# Residue replacements in a minibinder against a Pseudomonas antitoxin

The target is the antitoxin Xre/MbcA/ParS-like toxin-binding domain-containing protein from Pseudomonas.

Target sequence: MKSVTSSAEKAVLGKAFIRAGEGLGLDDTALSTVLDKQVSTVLLLRDGHELLQPSTDAWSRALLLVELYQSLLAIIGNEQDARSWLSSKNRGLCGRPRDLITCRVGLEKVVQYLAATRALI

Starting binder sequence: SAVEKAVELFEELAAQLNNPKGFRAALAKVAEFLDEELEELDEDDEDAEKLLRMYRFAKRVYAVFSRQ

Here is the predicted structure of the unmutated complex.
């Protein structure tokens, strides 16, 4: 109807998701919970043998994790502190961000929280 | 045709997935192309929405890979 997503974009998102996860200290099991998929899906994405499909929940979750990485690193400036932030209880989010990102609503809340933190003026 | 060119650049990007230097160069190309096209595009154009989505996508990916 409105937009076309090429196979190239699908492959690039898969790679970006994996790389963002690595920067945030998320292993393949953690990444699978972020996508709400099997670990085998993460392994196939890593190898390029499977592509995330637009208009699916997993696609949205992958984009959100990439955005999370972008926003968090813009605020904190390094991956080590970003990893510590993810694992620490955050009073504004009422939980550990690492736990929140395992479901769609929690992932959206973390991304929104970071976006609000960056853009206060 | 700007959408077709953008797709071409993303395909070049995907071909460089296992080459970090080539990937960064290809990513810069697609981001620069889309930035230039969006400056002159009419907001009512169907292509404008597609190109803006592709641009935002490229910028998010760039942030991830600029840390590598």

Every structure and binding effect here comes from a prediction model and is a plausible estimate, not a measurement.

## 1. Gln68Asn

The starting design is the first incumbent, the best design so far. Its terminal Gln68 only grazes target Arg19 and Glu79. Adding Gln68Asn is predicted to make binding no different, so the incumbent stays. The shorter amide finds no lasting contact, and there is probably little to lose here.

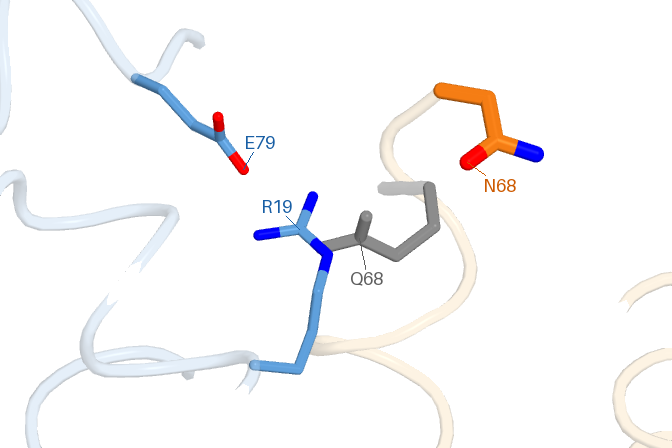
Gln68Asn near target Arg19 and Glu79, with the old side chain gray, the new one orange and target residues blue. Throughout, dashed lines are the polar contacts of just the one model drawn; a bond that most other predictions lack is treated as absent in the text.

## 2. Phe65Met

Phe65, in binder helix 3, rests against target Lys15, Ala16 and Arg19. Provided Phe65Met is present, the binder's modeled grip stays about the same, and the replacement is dropped. Methionine loses Ala16 but keeps Lys15 and Arg19, whose long aliphatic stems probably suit either hydrophobic side chain.

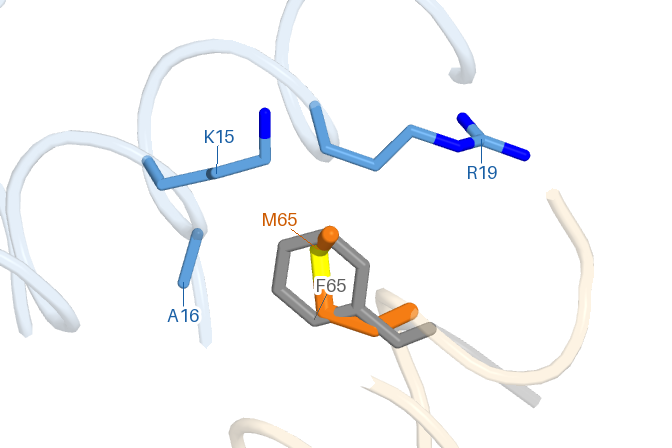
Phe65Met with target Lys15, Ala16 and Arg19.

## 3. Val61Ile

Val61, in binder helix 3, meets target Val12 and Ala16. Should the binder carry Val61Ile, its computed affinity holds steady, so valine stays. Isoleucine retains only Val12, and binder Val64 loses target Ala20. An extra methyl group seems to be tolerated without improving the fit.

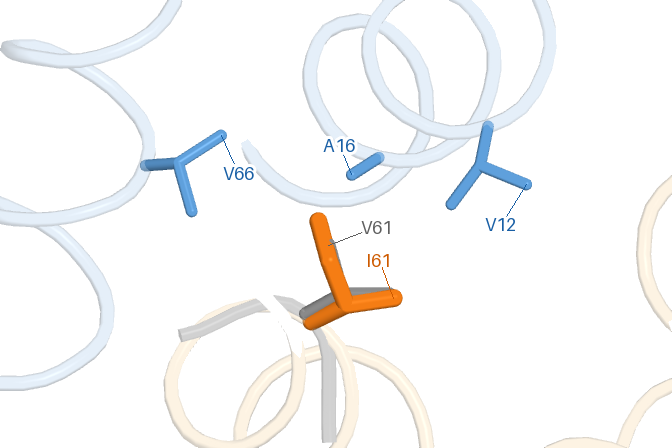
Val61Ile with target Val12, Ala16 and Val66.

## 4. Arg60Ala/Ala63Gly

In binder helix 3, Arg60 forms a salt bridge with target Glu67, and Ala63 lies against target Gln70. The modeled complex suggests that Arg60Ala/Ala63Gly tightens binding, and this variant becomes the incumbent.

The salt bridge is gone: Ala60 only skims target Val66, Glu67 and Gln70, while Gly63 brushes target Tyr69 and Gln70. These lighter contacts do not explain the gain, and neither replacement can take the credit alone.

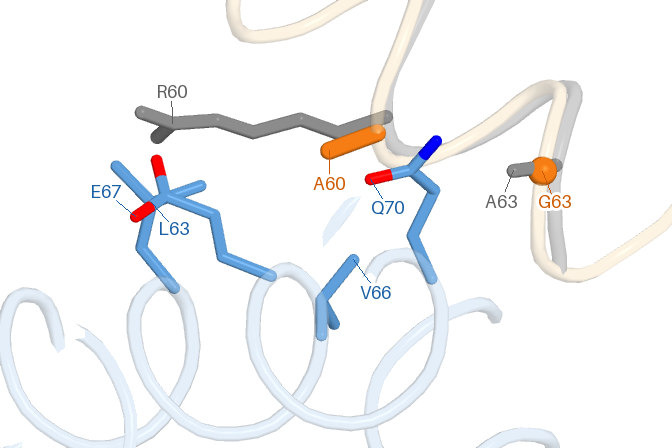
Arg60Ala/Ala63Gly with target Leu63, Val66, Glu67 and Gln70.

## 5. Val7Glu/Lys50Trp

Val7, in binder helix 1, just reaches target Ser3, while Lys50 in helix 3 has no stable partner. In terms of predicted binding, Val7Glu/Lys50Trp leaves the binder on par with the incumbent, and neither is kept. Glu7 remains marginal and Trp50 fails to engage, although binder Leu17 picks up target Ala11. Neither new side chain appears to offer the interface much.

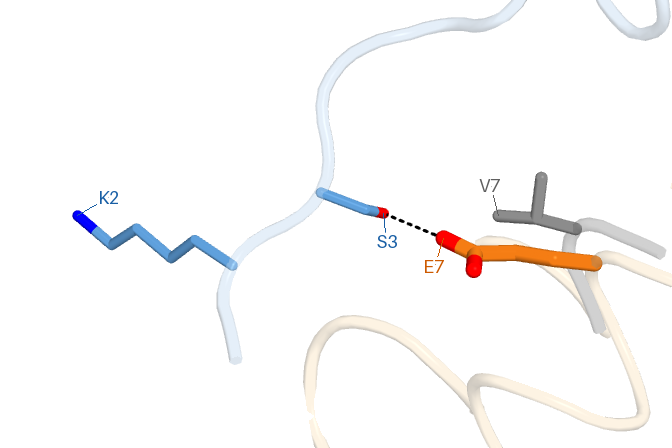
Val7Glu near target Lys2 and Ser3.

## 6. Glu4Asp

Glu4, early in binder helix 1, has a glancing contact with target Met1. Adding Glu4Asp is expected to leave binding much as it is, so glutamate stays. Aspartate keeps the charge but has no persistent contact, which suggests a peripheral position.

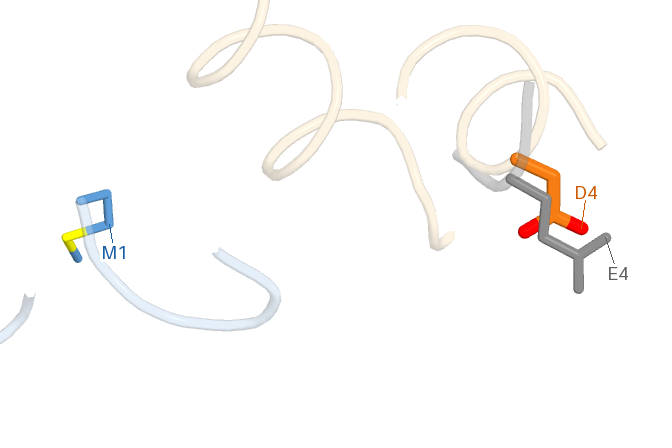
Glu4Asp near target Met1.

## 7. Leu17Gln/Val61Tyr

Binder Leu17, in the loop after helix 1, leans on target Lys15 and makes a backbone hydrogen bond to it. Binder Val61 sits against target Val12 and Ala16. Provided Leu17Gln/Val61Tyr is present, the binder's predicted hold loosens sharply, and the variant is discarded.

The binder can no longer be placed reliably on the target, so its contacts cannot be read. Tyrosine may be too large for the valine site, or polar glutamine may be a poor substitute for leucine; the pair does not separate these possibilities.

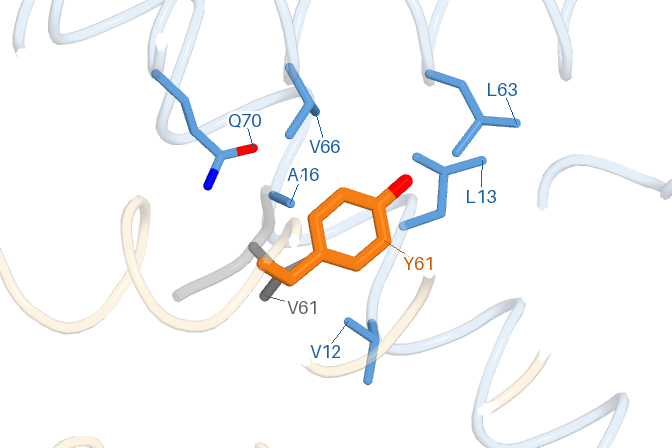
Val61Tyr with target Val12, Leu13, Ala16, Leu63, Val66 and Gln70.

## 8. Val64Ile

Val64, in binder helix 3, nestles among target Arg19, Ala20, Val66 and Tyr69. Should the binder carry Val64Ile, its predicted affinity falls, so valine is retained. Isoleucine has the same neighbors, and binder Lys59 gains a backbone hydrogen bond to target Gln70. The contacts do not account for the loss, though the site may be too snug for a larger branched residue.

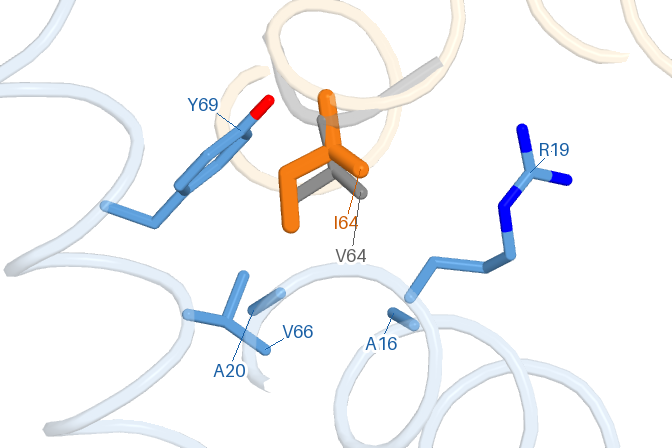
Val64Ile with target Ala16, Arg19, Ala20, Val66 and Tyr69.

## 9. Ala60Leu

Binder Ala60 hardly reaches target Val66, Glu67 and Gln70. The modeled complex suggests that Ala60Leu strengthens binding relative to the incumbent, and it is carried forward.

Leucine settles against target Val66 and Glu67, although binder Val61 loses target Ala16. It probably buries nonpolar surface that alanine leaves open, without the cost of stripping water from arginine's charge. Despite the nearby glutamate, this site seems to prefer a hydrophobic partner.

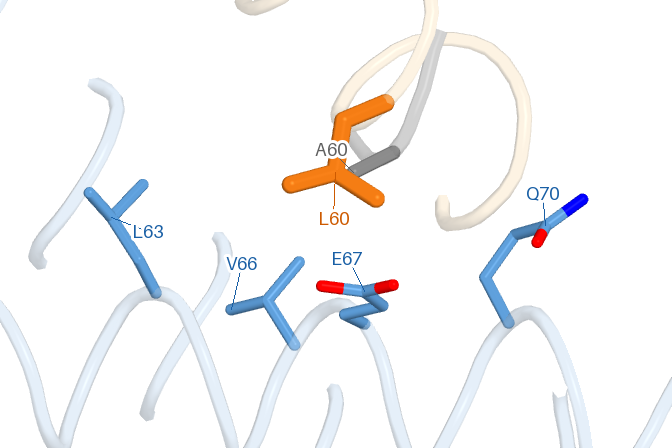
Ala60Leu with target Leu63, Val66, Glu67 and Gln70.

## 10. Leu17Val/Arg67Glu

Binder Leu17 holds target Lys15 through packing and a backbone hydrogen bond, while Arg67, in the binder's tail, lies on target Leu73. In terms of computed binding, Leu17Val/Arg67Glu makes the binder inferior to the incumbent, which stands.

Val17 keeps the hydrogen bond but shifts its packing to target Ala11. Glu67 leaves Leu73 to lie against target Arg19 in a salt bridge, close to target Glu79. Binder Val3 and Val61 gain target Met1 and Ala16, respectively. Repulsion between the glutamates, or the lost packing at either position, may outweigh these additions.

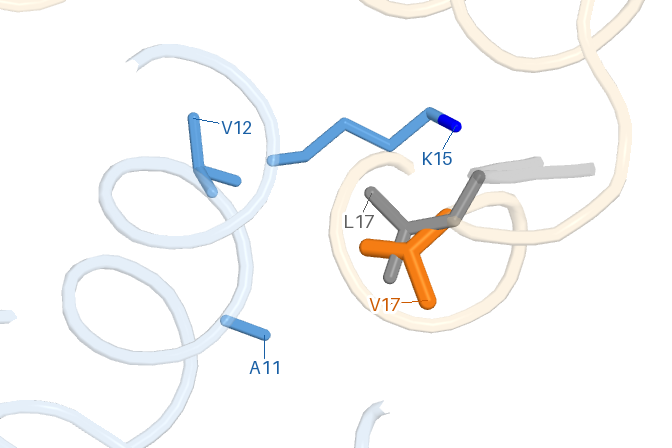
Leu17Val with target Ala11, Val12 and Lys15.

## 11. Lys50Gln

In the incumbent, Lys50 of helix 3 only brushes target Val4. Adding Lys50Gln is predicted to make binding tighter, and the variant takes over as incumbent. Glutamine rests against target Ser3 and hydrogen bonds to both that residue and the Val4 backbone. Its amide plausibly helps secure the target's N-terminal loop, which lysine scarcely engages in this particular design.

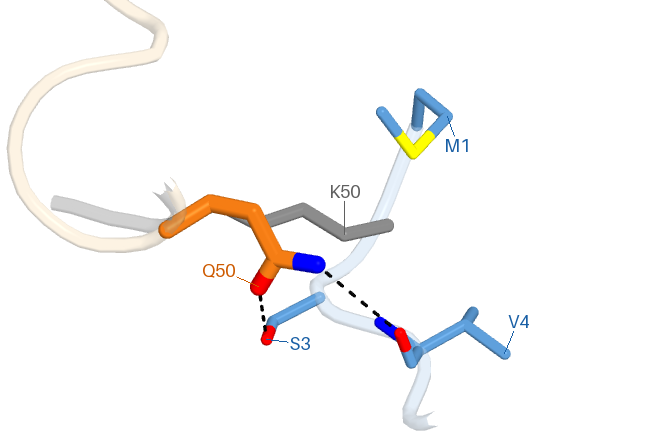
Lys50Gln with target Met1, Ser3 and Val4.

## 12. Phe65His/Gln68Met

Binder Phe65 covers target Lys15, Ala16 and Arg19, and binder Gln68 grazes that arginine. With Phe65His/Gln68Met present, the binder's modeled hold becomes far looser, and both are dropped.

His65 keeps only a faint contact with Arg19. Met68 now lies against that residue, and binder Leu17 and Arg67 gain target Val12 and Tyr69, respectively. Since methionine is tolerated at 65, losing hydrophobic cover to the more polar histidine is a likely cause, though it is not tested alone.

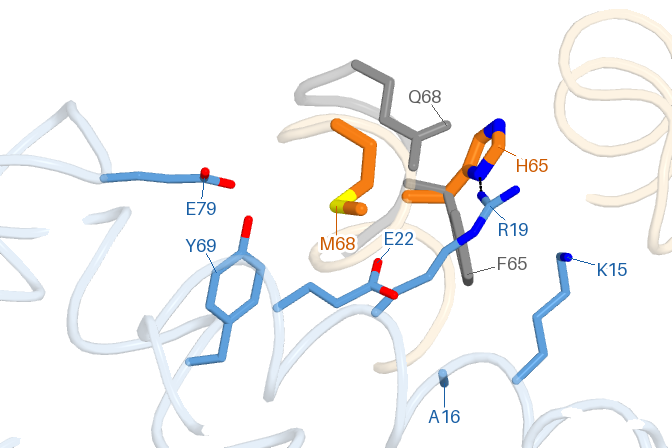
Phe65His/Gln68Met with target Lys15, Ala16, Arg19, Glu22, Tyr69 and Glu79.

## 13. Leu13Ala

Leu13, in binder helix 1, presses on target Val12. Should the binder carry Leu13Ala, its affinity is expected to rise, making this the new incumbent.

Alanine scarcely reaches Val12, but binder Val7 now meets target Ser6 and binder Glu11 meets target Ala8. Binder Gln50 gives up its hydrogen bond to target Ser3. Removing bulk may let helix 1 seat better along the target.

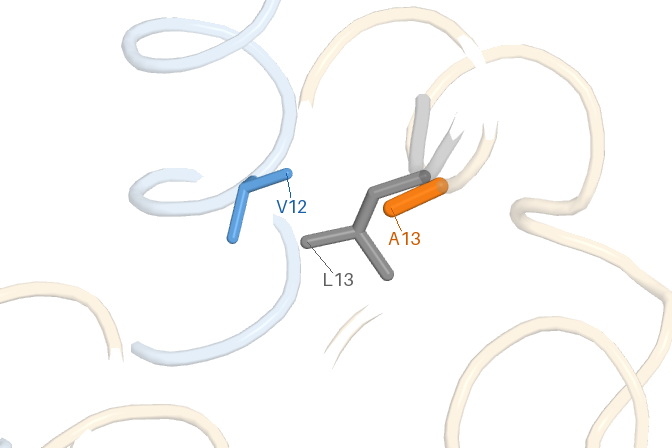
Leu13Ala beside target Val12.

## 14. Ala14Met

Ala14, in binder helix 1, sits against target Ala8. The modeled complex suggests that Ala14Met weakens binding versus the incumbent, so alanine stays. Methionine reaches target Ala11 as well as Ala8, but binder Glu11 loses its own contact with Ala8. The longer side chain may prop apart closely fitting helices.

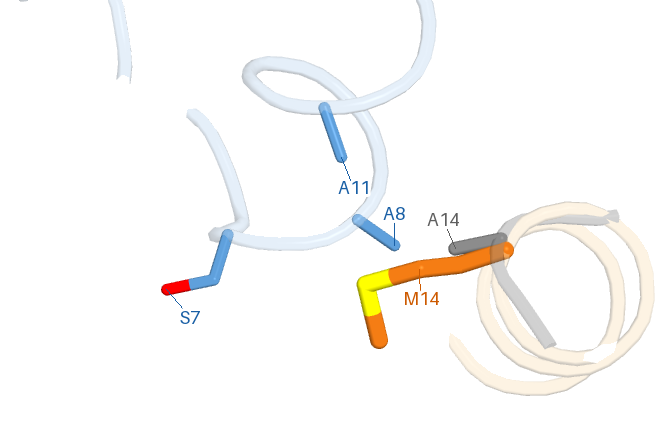
Ala14Met with target Ser7, Ala8 and Ala11.

## 15. Phe57Val

Phe57, in binder helix 3, fits among target Glu9, Val12, Leu13 and Leu63. In terms of predicted binding, Phe57Val puts the binder below the incumbent, and it is not kept.

Valine touches target Glu9 and Trp59 but misses the ring's hydrophobic partners. Binder Phe10 gains target Val12, binder Arg53 gains target Pro54, and binder Arg56 forms a salt bridge with target Glu67. Meanwhile Arg53 loses its hydrogen bond to the target Val4 backbone, and binder Leu60 loses target Val66. This rearrangement apparently cannot make up for an underfilled hydrophobic patch.

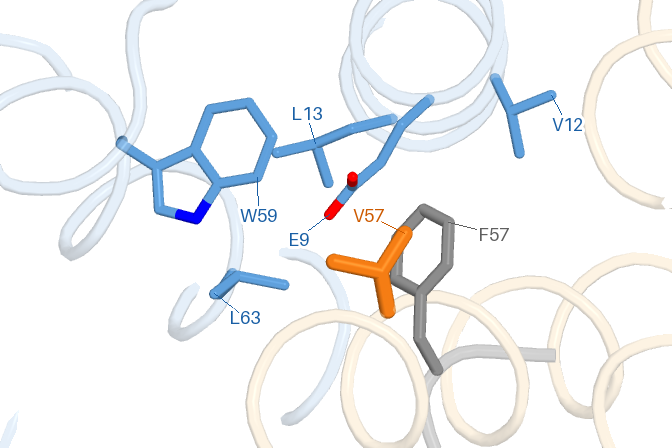
Phe57Val with target Glu9, Val12, Leu13, Trp59 and Leu63.

## 16. Arg53Gln

Arg53, in binder helix 3, lies against target Ser3, hydrogen bonds to it and to the Val4 backbone, and forms a salt bridge with target Glu9. Adding Arg53Gln is predicted to make little difference to binding, so the incumbent stays.

Glutamine has no stable contact, and binder Gln50 also loses its bond to Val4. The contacts do not explain this tolerance, though exposed polar interactions often yield little because water competes for them.

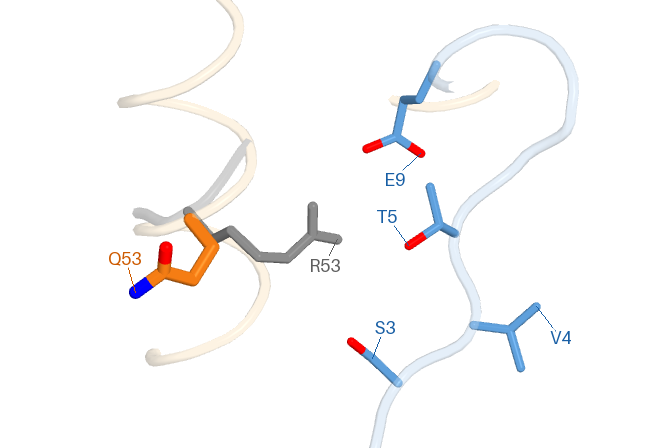
Arg53Gln with target Ser3, Val4, Thr5 and Glu9.

## 17. Arg67Leu

Binder Arg67 now hydrogen bonds to the side chain and backbone of target Gln70 and rests on target Leu73. Provided Arg67Leu is present, the binder's computed hold is about unchanged, and arginine is retained. Leucine gives up the hydrogen bonds but contacts target Tyr69 and Leu73, so nonpolar packing seems an even trade.

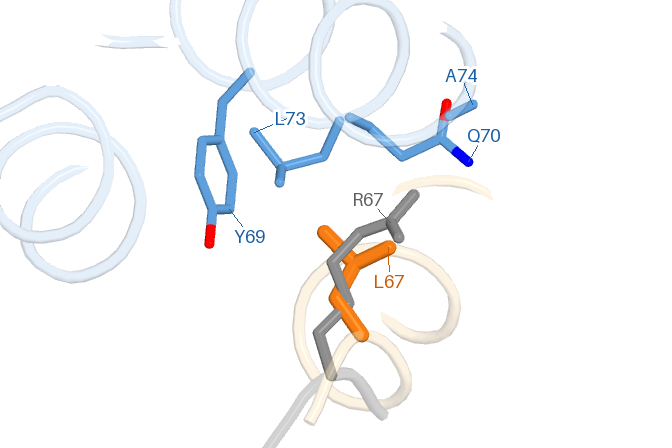
Arg67Leu with target Tyr69, Gln70, Leu73 and Ala74.

## 18. Gln50Lys

Binder Gln50 touches target Ser3 and hydrogen bonds to the backbone of target Val4. Should the binder carry Gln50Lys, restoring the starting residue, its modeled affinity holds steady, and glutamine stays.

Lysine now makes the same contacts, while binder Arg53 loses its bond to Val4. Glutamine's earlier advantage therefore seems to depend on context: with Leu13Ala in place, either side chain can reach the target's loop.

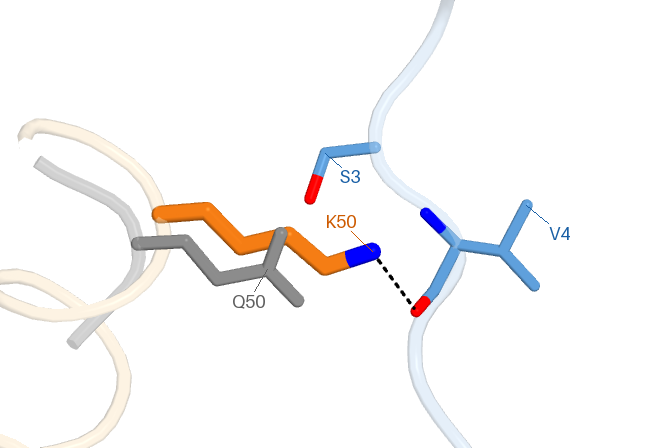
Gln50Lys with target Ser3 and Val4.

## 19. Gly63Leu

Gly63, in binder helix 3, makes only slight contact with target Gln70. The modeled complex suggests that Gly63Leu does not appreciably change binding, and the incumbent stands. Leucine lies against Gln70, but covering this polar residue probably brings little reward, and the position does not appear to require glycine.

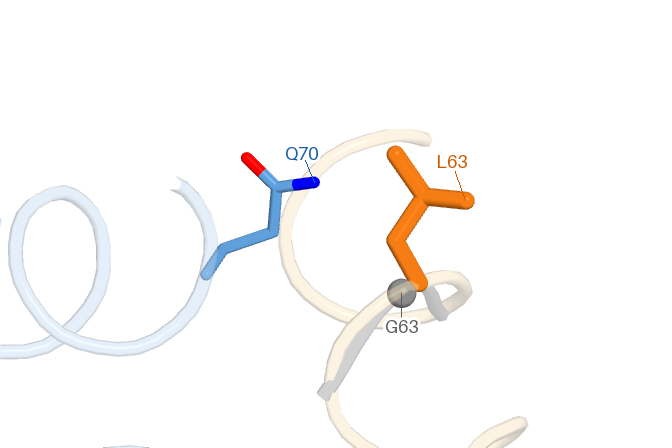
Gly63Leu beside target Gln70.

## The overall best design

The last incumbent carries Leu13Ala/Lys50Gln/Arg60Leu/Ala63Gly and is predicted to bind far better than the starting design.

Final binder sequence: SAVEKAVELFEEAAAQLNNPKGFRAALAKVAEFLDEELEELDEDDEDAEQLLRMYRFAKLVYGVFSRQ

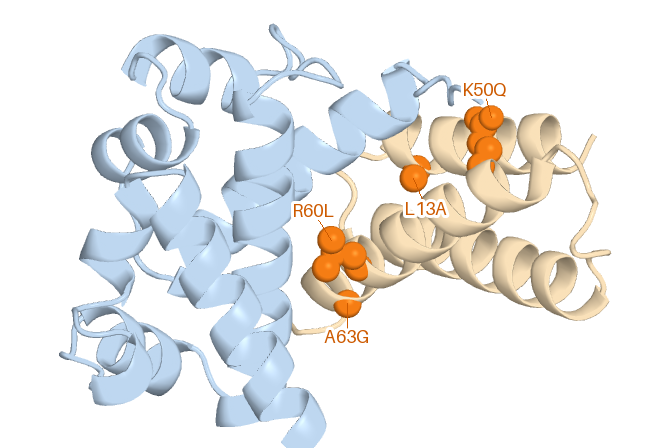
The final complex, with the target pale blue, the binder pale orange and side chains that differ from the start as orange spheres.

## What this target wants from a binder

The predictions favor a hydrophobic face on binder helix 3, with each side chain sized to its site. Position 57 does better with phenylalanine than valine over target Val12, Leu13 and Leu63, and position 60 does best with leucine against target Val66 and Glu67. Position 61 accepts valine or isoleucine, whereas 64 prefers valine. Position 65 takes phenylalanine or methionine across target Lys15 and Arg19.

On binder helix 1, the predictions favor alanine at 13 and 14, opposite target Val12 and Ala8. Binder Leu17 against target Lys15 is worth keeping, although it is only replaced alongside other changes. Binder Phe10, Glu11 and Phe23 also contact the target, but their preferences are untested.

The edges are more permissive. Binder position 50 can engage the target's N-terminal loop with glutamine or, in the final background, lysine. Position 53 accepts arginine or glutamine, 63 glycine or leucine, and 67 arginine or leucine. Salt bridges are a poor guide to predicted improvement here.

The predictions disfavor added bulk at binder positions 13, 14 and 64, and shrinking the side chain at 57. With less certainty, because the evidence comes from paired replacements, they also argue against glutamine or valine at 17, tyrosine at 61, histidine at 65, and a negative charge at 67 near target Glu79.